# Substitutions in a nanobody against a Rummeliibacillus ubiquitin-like domain-containing protein

Target sequence: MNHKRVTIDFMQSGGGNYDIAISQKMTVKQLLQSLAASLHTSIDLNSVIKLPLKQKTMMPEDRFMDYSISNGELLVVYSEQDKKGES

Starting nanobody (numbered sequentially, without an antibody scheme): EVQLVESGGGLVQPGGSLRLSCTASGMDARKHDMGWYRQAPGNQRELAATITSGGRTNYADSVKGRFTISRDKNTVYLQMNSLKPEDTAVYYCHLLLPAGGGVEIFYWGQGTQVTVSS

In silico complex, binder last:
Amino acid sequence: MNHKRVTIDFMQSGGGNYDIAISQKMTVKQLLQSLAASLHTSIDLNSVIKLPLKQKTMMPEDRFMDYSISNGELLVVYSEQDKKGES
Amino acid sequence: EVQLVESGGGLVQPGGSLRLSCTASGMDARKHDMGWYRQAPGNQRELAATITSGGRTNYADSVKGRFTISRDKNTVYLQMNSLKPEDTAVYYCHLLLPAGGGVEIFYWGQGTQVTVSS
């Protein structure tokens, strides 16, 4: 499986942006687990990822391979509280 | 928190030399691959040189024989010799952090300007 170079954006929770390479076999939850451990920070593992360029939303159990992720894709993380408060 | 701080950029005449330094803090950088990318105005950021935790080096074709990457503790160096106007760019230090599960995080420094002009 090819790895994809993407930008993950935690701005909705007050965090920053990171350039990362991901395996397309990973789920959203697995990606967030890996990042939480490596960044030594708390991340809501039930977050969803919005793909603004594709106008799609990935749920925690969705795999990136099922969404045709491109190099340069933007992944915007929305926590569970952000989902409930979203307008 | 991981920080990468570059220094050593400046203005130099063609044929000159500069030595860039990048010091990592917030982790033991000796365990991680480090390197230098560069970005000229209007261009995409491109690889210049990398060095693995074990000391293996890799260079872009455009700089082979002129640039030498080395490392000591948490610092990586780029010796740039025989500089050409085409080497003018902002040079970014990077560190590659494996995050498990096949995820890799790319950390970047703030960049240091290198200008080669007569």

All structures and binding effects here are computed, not measured.

## 1. L97I and F106K

In the binder's CDR3 loop, L97 grazes target S38, while F106 lies against target R5, D19, I20 and A21 and pairs its backbone with D19. Introducing L97I and F106K sharply lowers predicted affinity. No reliable pose emerges, possibly because lysine replaces a broad ring with a positive charge beside target R5. The starting design remains the incumbent, the best so far.

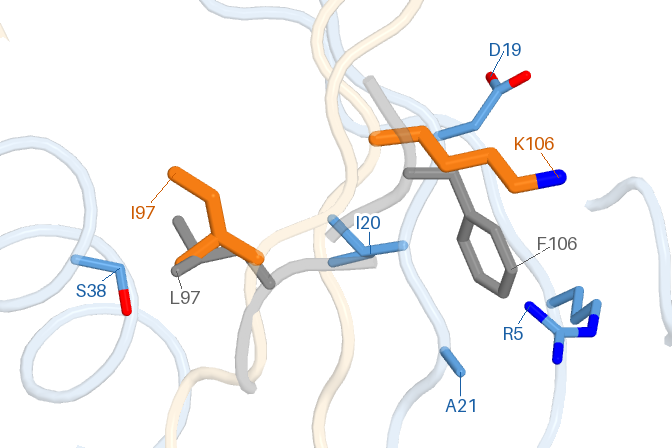
F106K and L97I near target R5, D19, I20, A21 and S38, with old side chains gray, new ones orange and target residues blue. Only one of the repeated predictions is pictured each time, with dashes for its possible hydrogen bonds; only those that persist from model to model count as bonds in the text.

## 2. I105Y and Y107D

Binder I105 nestles among target I20, L35 and L39, and Y107 skims target Y18 and L39. Under I105Y and Y107D, predicted affinity goes down steeply. The variant cannot be placed with confidence. Tyrosine may crowd this hydrophobic patch, and aspartate may be costly beside it.

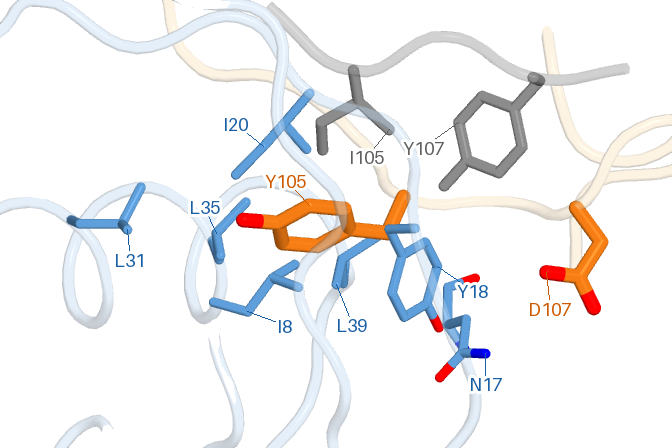
I105Y and Y107D overlaid on the earlier pose, near target Y18, I20, L35 and L39.

## 3. V103W and E104L

Binder V103 rests on target M26, L31 and S34, while E104 shares a backbone hydrogen bond with target A21. The predicted effect of V103W and E104L on binding is strongly detrimental. No dependable complex results. Leucine can still make a backbone bond, so tryptophan's bulk is the likelier problem.

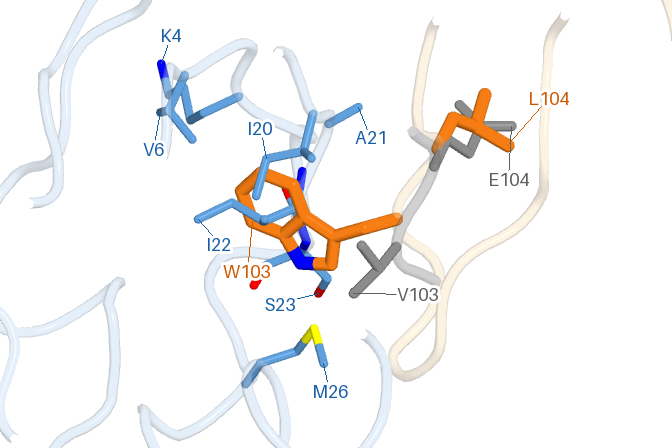
V103W and E104L overlaid on the earlier pose, near target I20, A21, I22 and M26.

## 4. A99L, V103D and Y107H

Binder A99 contacts target S34 and hydrogen-bonds through its backbone to S38. V103 meets target M26, L31 and S34, and Y107 brushes target Y18 and L39. Introducing A99L, V103D and Y107H greatly lowers expected affinity. The pose is uncertain. Burying aspartate against methionine and leucine is a plausible cause, though the other substitutions may contribute.

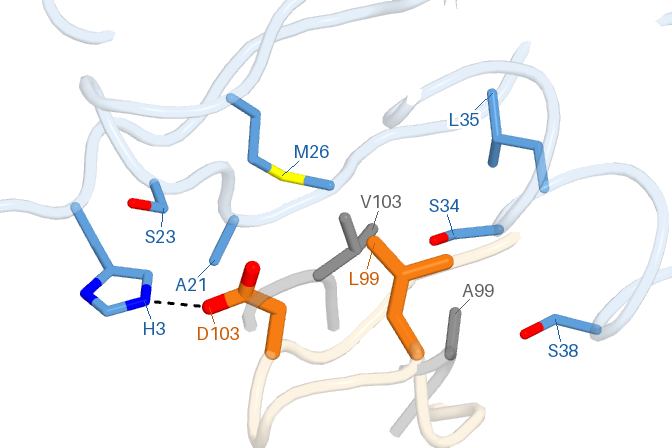
V103D and A99L with target M26, S34, L35 and S38.

## 5. G100V and G102K

The backbones of binder G100 and G102 hydrogen-bond to target S34 and H3, respectively. Under G100V and G102K, modelled affinity drops sharply. There is no trustworthy pose to inspect. Glycine permits backbone angles that other residues resist, and the loop may need that freedom at one of these sites.

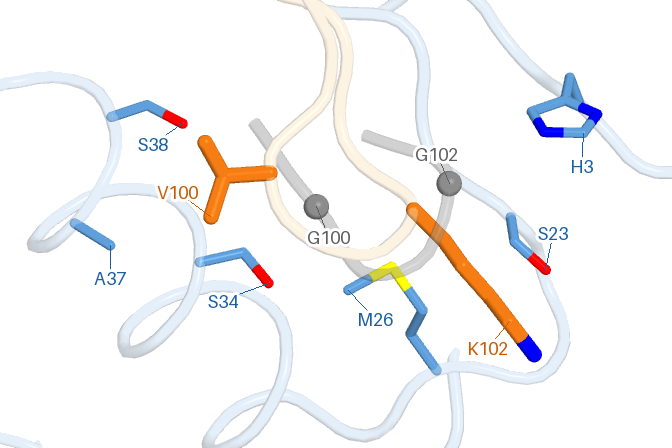
G102K and G100V with target H3, S23, M26 and S34.

## 6. L97Q and G100L

Binder L97 only just reaches target S38, and G100 bonds through its backbone to target S34. The computed effect of L97Q and G100L on binding is favorable, and this variant becomes the incumbent.

Q97 now hydrogen-bonds to the backbone of target S38, and L100 retains the S34 bond. Binder A99 loses its bond to S38, and V103 its contact with S34. Glutamine's amide may suit this polar spot better than leucine, but the two substitutions cannot be credited separately.

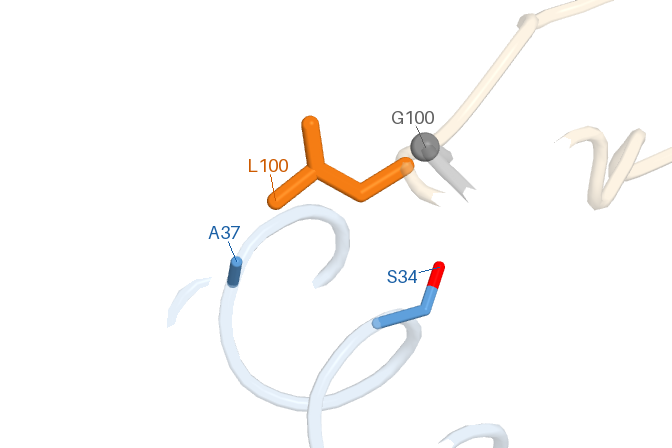
G100L with target S34 and A37.

## 7. Q97D and L100G

The incumbent's Q97 and L100 hydrogen-bond to target S38 and S34. Introducing Q97D and L100G lowers predicted affinity by a wide margin. D97 makes no lasting contact and G100 merely grazes S34, although binder G102 gains a backbone bond with target S23. Aspartate is shorter than glutamine and lacks its side-chain hydrogen-bond donor, which probably explains part of the loss.

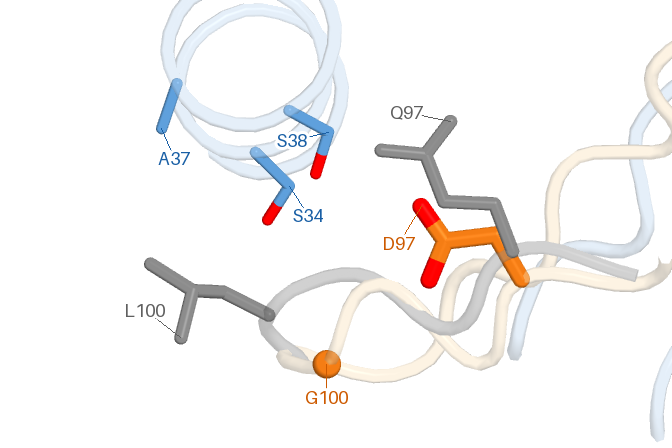
L100G and Q97D with target S34, A37 and S38.

## 8. P98R, I105L and F106Y

Binder P98 brushes target S38, I105 sits against target I20 and L35, and F106 covers target R5, D19, I20 and A21. Under P98R, I105L and F106Y, predicted affinity holds roughly steady, so the incumbent stays.

R98 finds no stable partner, L105 adds target L39, and Y106 keeps the old contacts except I20. Preserving an aliphatic side chain at 105 and a ring at 106 seems to preserve the fit.

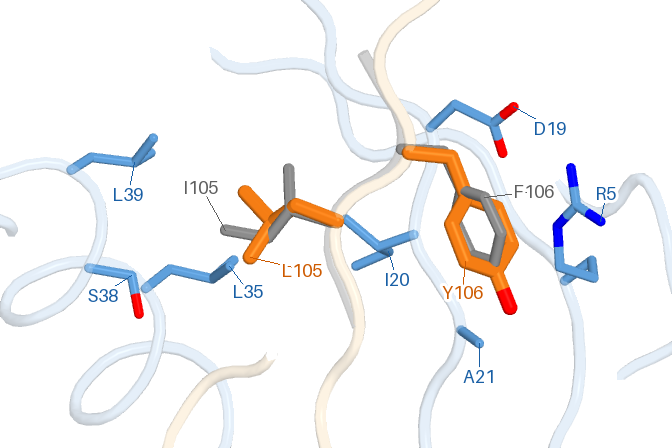
I105L and F106Y with target R5, D19, I20, L35 and L39.

## 9. P98M and F106G

Binder P98 has only a glancing contact with target S38, whereas F106 spans target R5 and D19 through A21. The modelled effect of P98M and F106G on binding is severely detrimental. No convincing pose remains. Removing the ring that covers the target's strands is the likelier cause.

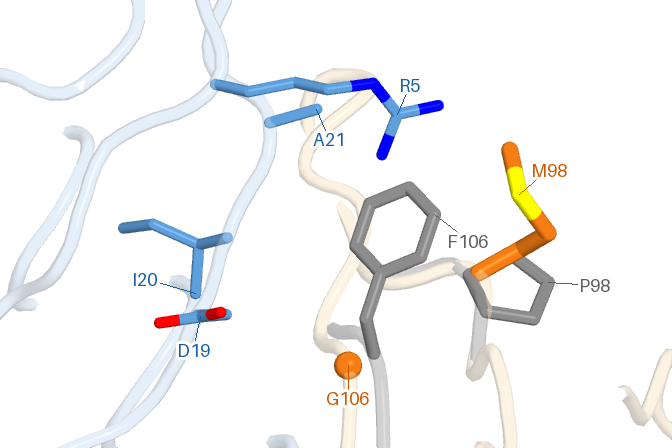
F106G and P98M with target R5, D19, I20 and A21.

## 10. Q97S and V103P

Binder Q97 bonds to the backbone of target S38, and V103 leans on target M26 and L31. Introducing Q97S and V103P greatly lowers computed affinity. The binding geometry is unresolved. Serine may be too short to reach S38, and proline may distort the backbone just before it pairs with the target's strand.

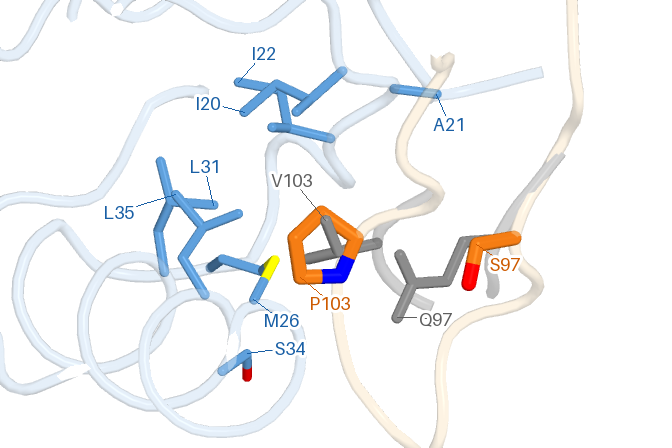
V103P and Q97S with target A21, M26, L31 and S34.

## 11. Q97T and G101A

Binder Q97 supplies the hydrogen bond to target S38, while G101 lightly touches target S23 and M26. Under Q97T and G101A, expected affinity falls steeply. Without a reliable pose the cause is unclear, but short, branched threonine probably cannot reproduce glutamine's bond.

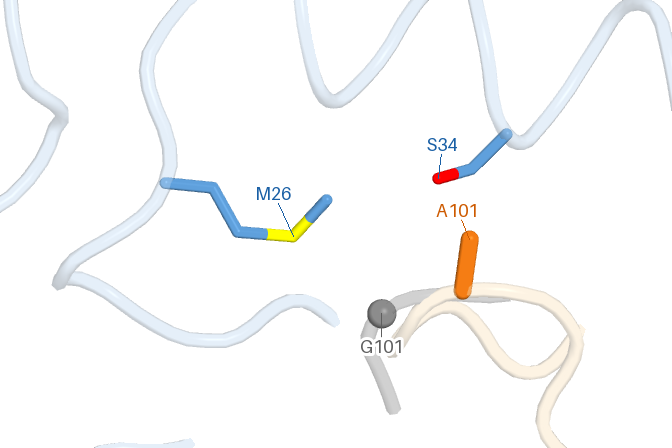
G101A with target M26 and S34.

## 12. L100F and G102V

Binder L100 and G102 use their backbones to bond to target S34 and H3. The predicted effect of L100F and G102V on binding is strongly detrimental. The complex is again poorly defined. Position 100 accepts leucine, while both variants replacing G102 fare badly, so suspicion falls on the loss of that glycine.

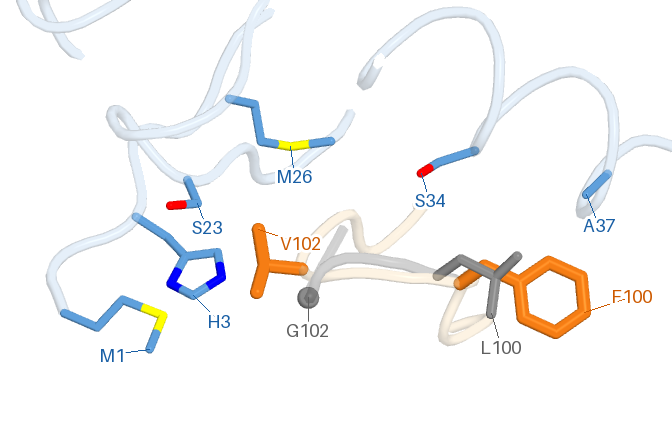
G102V and L100F with target H3, S23, S34 and A37.

## 13. P98F and F106I

Binder P98 skims target S38, and F106 lies across target R5, D19, I20 and A21. Introducing P98F and F106I lowers predicted affinity. F98 has no consistent contact. I106 keeps target R5 and D19, including the backbone bond, but loses I20 and A21, while binder E104 settles against A21. Hydrophobicity alone seems a poor replacement for a flat ring.

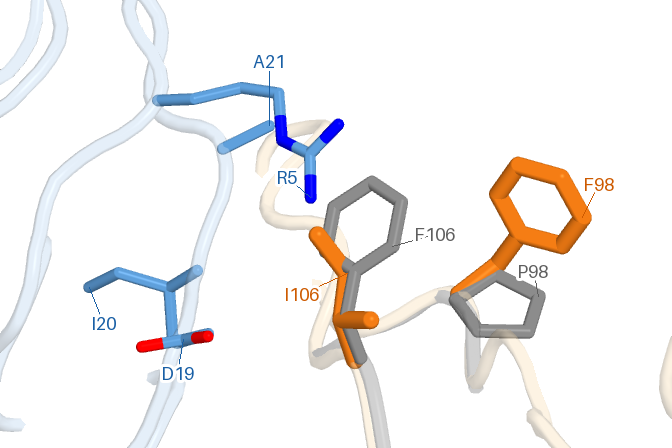
F106I and P98F with target R5, D19, I20 and A21.

## 14. L100P and F106W

Binder L100 bonds through its backbone to target S34, and F106 covers target R5 and D19 through A21. Under L100P and F106W, modelled affinity holds about steady, and neither is carried forward.

P100 keeps the bond and also presses against S34. W106 retains the same partners as I106 in variant 13, and binder E104 again gains contact with target A21. The contacts at 106 therefore do not explain the different outcomes. The ring may matter, or proline may offset a loss.

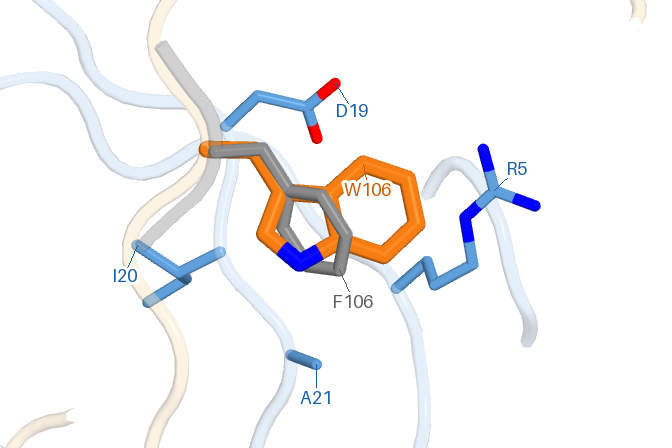
F106W with target R5, D19, I20 and A21.

## 15. Q97T and F106D

Binder Q97 bonds to target S38, and F106 rests on the strand surface around target D19. The computed effect of Q97T and F106D on binding is heavily detrimental. No credible pose appears. Aspartate removes the ring and may repel D19, while threonine probably forfeits the S38 bond.

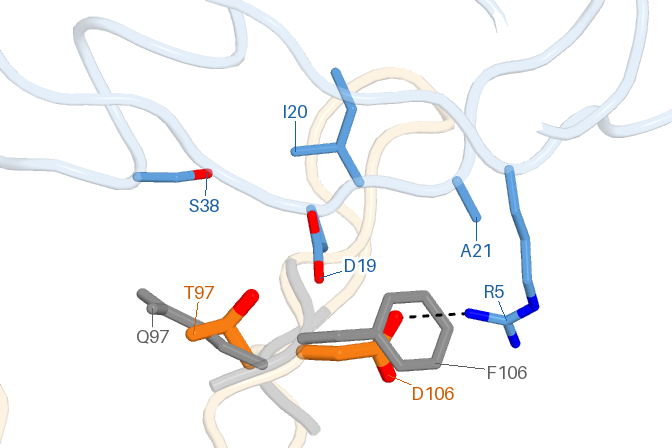
F106D and Q97T with target R5, D19, I20, A21 and S38.

## 16. A99V and E104Q

Binder A99 now only brushes target S34 and S38, and E104 pairs its backbone with target A21. Introducing A99V and E104Q lowers expected affinity. Q104 keeps the pairing and V99 fits against S38, but binder Q97 loses its hydrogen bond there. The extra bulk may displace a more useful interaction than it creates.

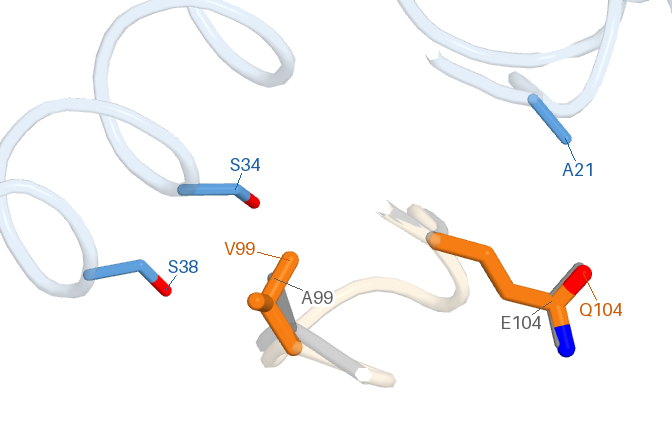
E104Q and A99V with target A21, S34 and S38.

## 17. P98L and L100P

Binder P98 grazes target S38, and L100 has its backbone bond to target S34. Under P98L and L100P, predicted affinity goes up, making this the incumbent.

L98 still hardly reaches S38. P100 keeps the bond and sits against target S34 and A37, and binder Y107 now rests on target Y18. Moving the proline may shape the loop to fit the helix. L100P also appears in the neutral variant 14, so the accompanying substitution seems to matter.

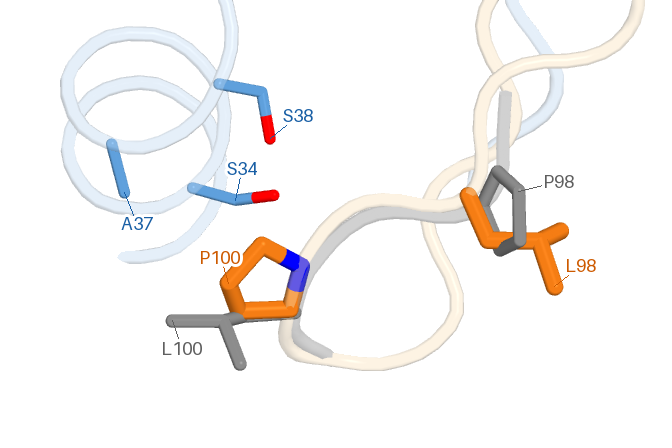
L100P and P98L with target S34, A37 and S38.

## 18. R30T, R56S and G101L

Binder R30 in CDR1 and R56 in CDR2 make no persistent target contact, and G101 skims target M26. The predicted effect of R30T, R56S and G101L on binding is favorable, and all three join the incumbent.

T30 and S56 also lack steady partners, whereas L101 lies against target M26 and Q30. This added packing is the likeliest reason, although removing two positive charges could contribute. Room for leucine here also points toward Q97T as the problem in variant 11.

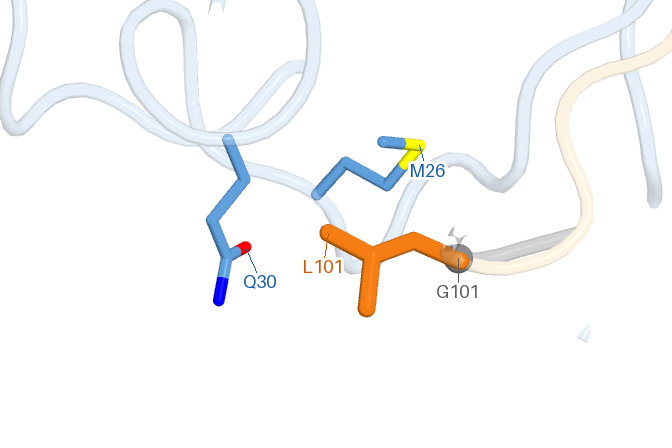
G101L with target M26 and Q30.

## 19. A99F and F106D

Binder A99 lightly touches target S34 and S38, and F106 still covers target R5 and D19 through A21. Introducing A99F and F106D sharply lowers predicted affinity. The variant has no dependable pose. Aspartate again seems ill suited beside D19, and phenylalanine may crowd the helix.

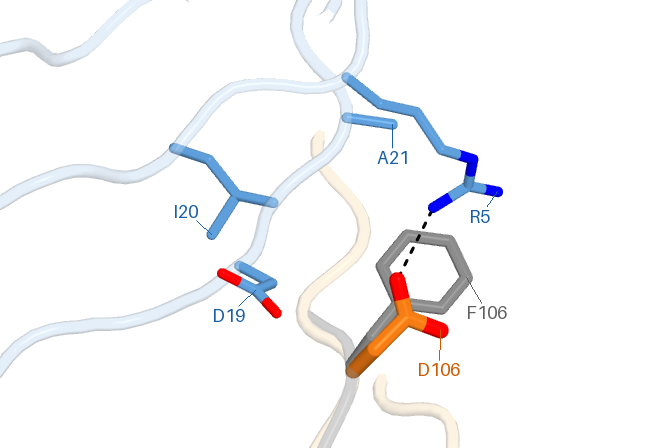
F106D with target R5, D19, I20 and A21.

## The final design and what the target wants

Variant 18 is the overall best, carrying R30T, R56S, L97Q, P98L, G100P and G101L relative to the start. Its predicted binding is far better than the starting design's, with moderate confidence in the modelled interface.

Final sequence: EVQLVESGGGLVQPGGSLRLSCTASGMDATKHDMGWYRQAPGNQRELAATITSGGSTNYADSVKGRFTISRDKNTVYLQMNSLKPEDTAVYYCHLLQLAPLGVEIFYWGQGTQVTVSS

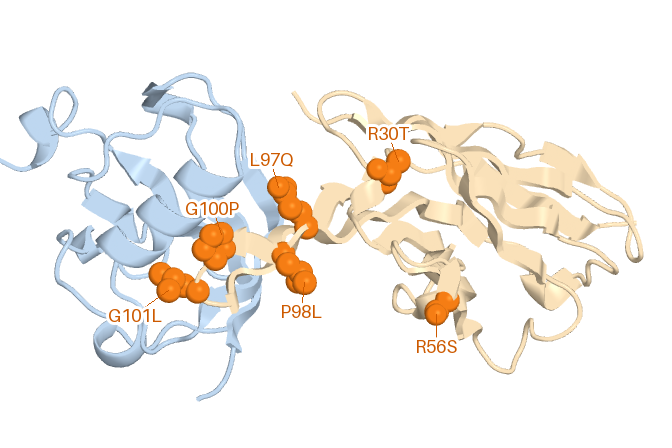
The final complex, with the target pale blue, the binder pale orange and side chains that differ from the start as orange spheres.

The predictions favor a CDR3 that pairs with the target's strand while covering the neighboring helix. Along the strand, the backbones of binder E104 and F106 bond to target A21 and D19, binder Y107 rests on target Y18, and framework W108 hydrogen-bonds to target D19. Position 106 does best as an aromatic residue.

Toward the helix, the predictions favor medium-sized aliphatic side chains: L101 and V103 around target M26, and isoleucine or leucine at 105 among target I20, L35 and L39. Binder P100 fits against target S34 and A37, and Q97 offers a long hydrogen-bond donor to the backbone of target S38.

They disfavor short polar residues at 97, added bulk at 99, replacing G102, large rings at 103 or 105, aspartate or proline at 103, and glycine or a charge at 106. Every variant combines substitutions, so these single-position preferences remain inferences.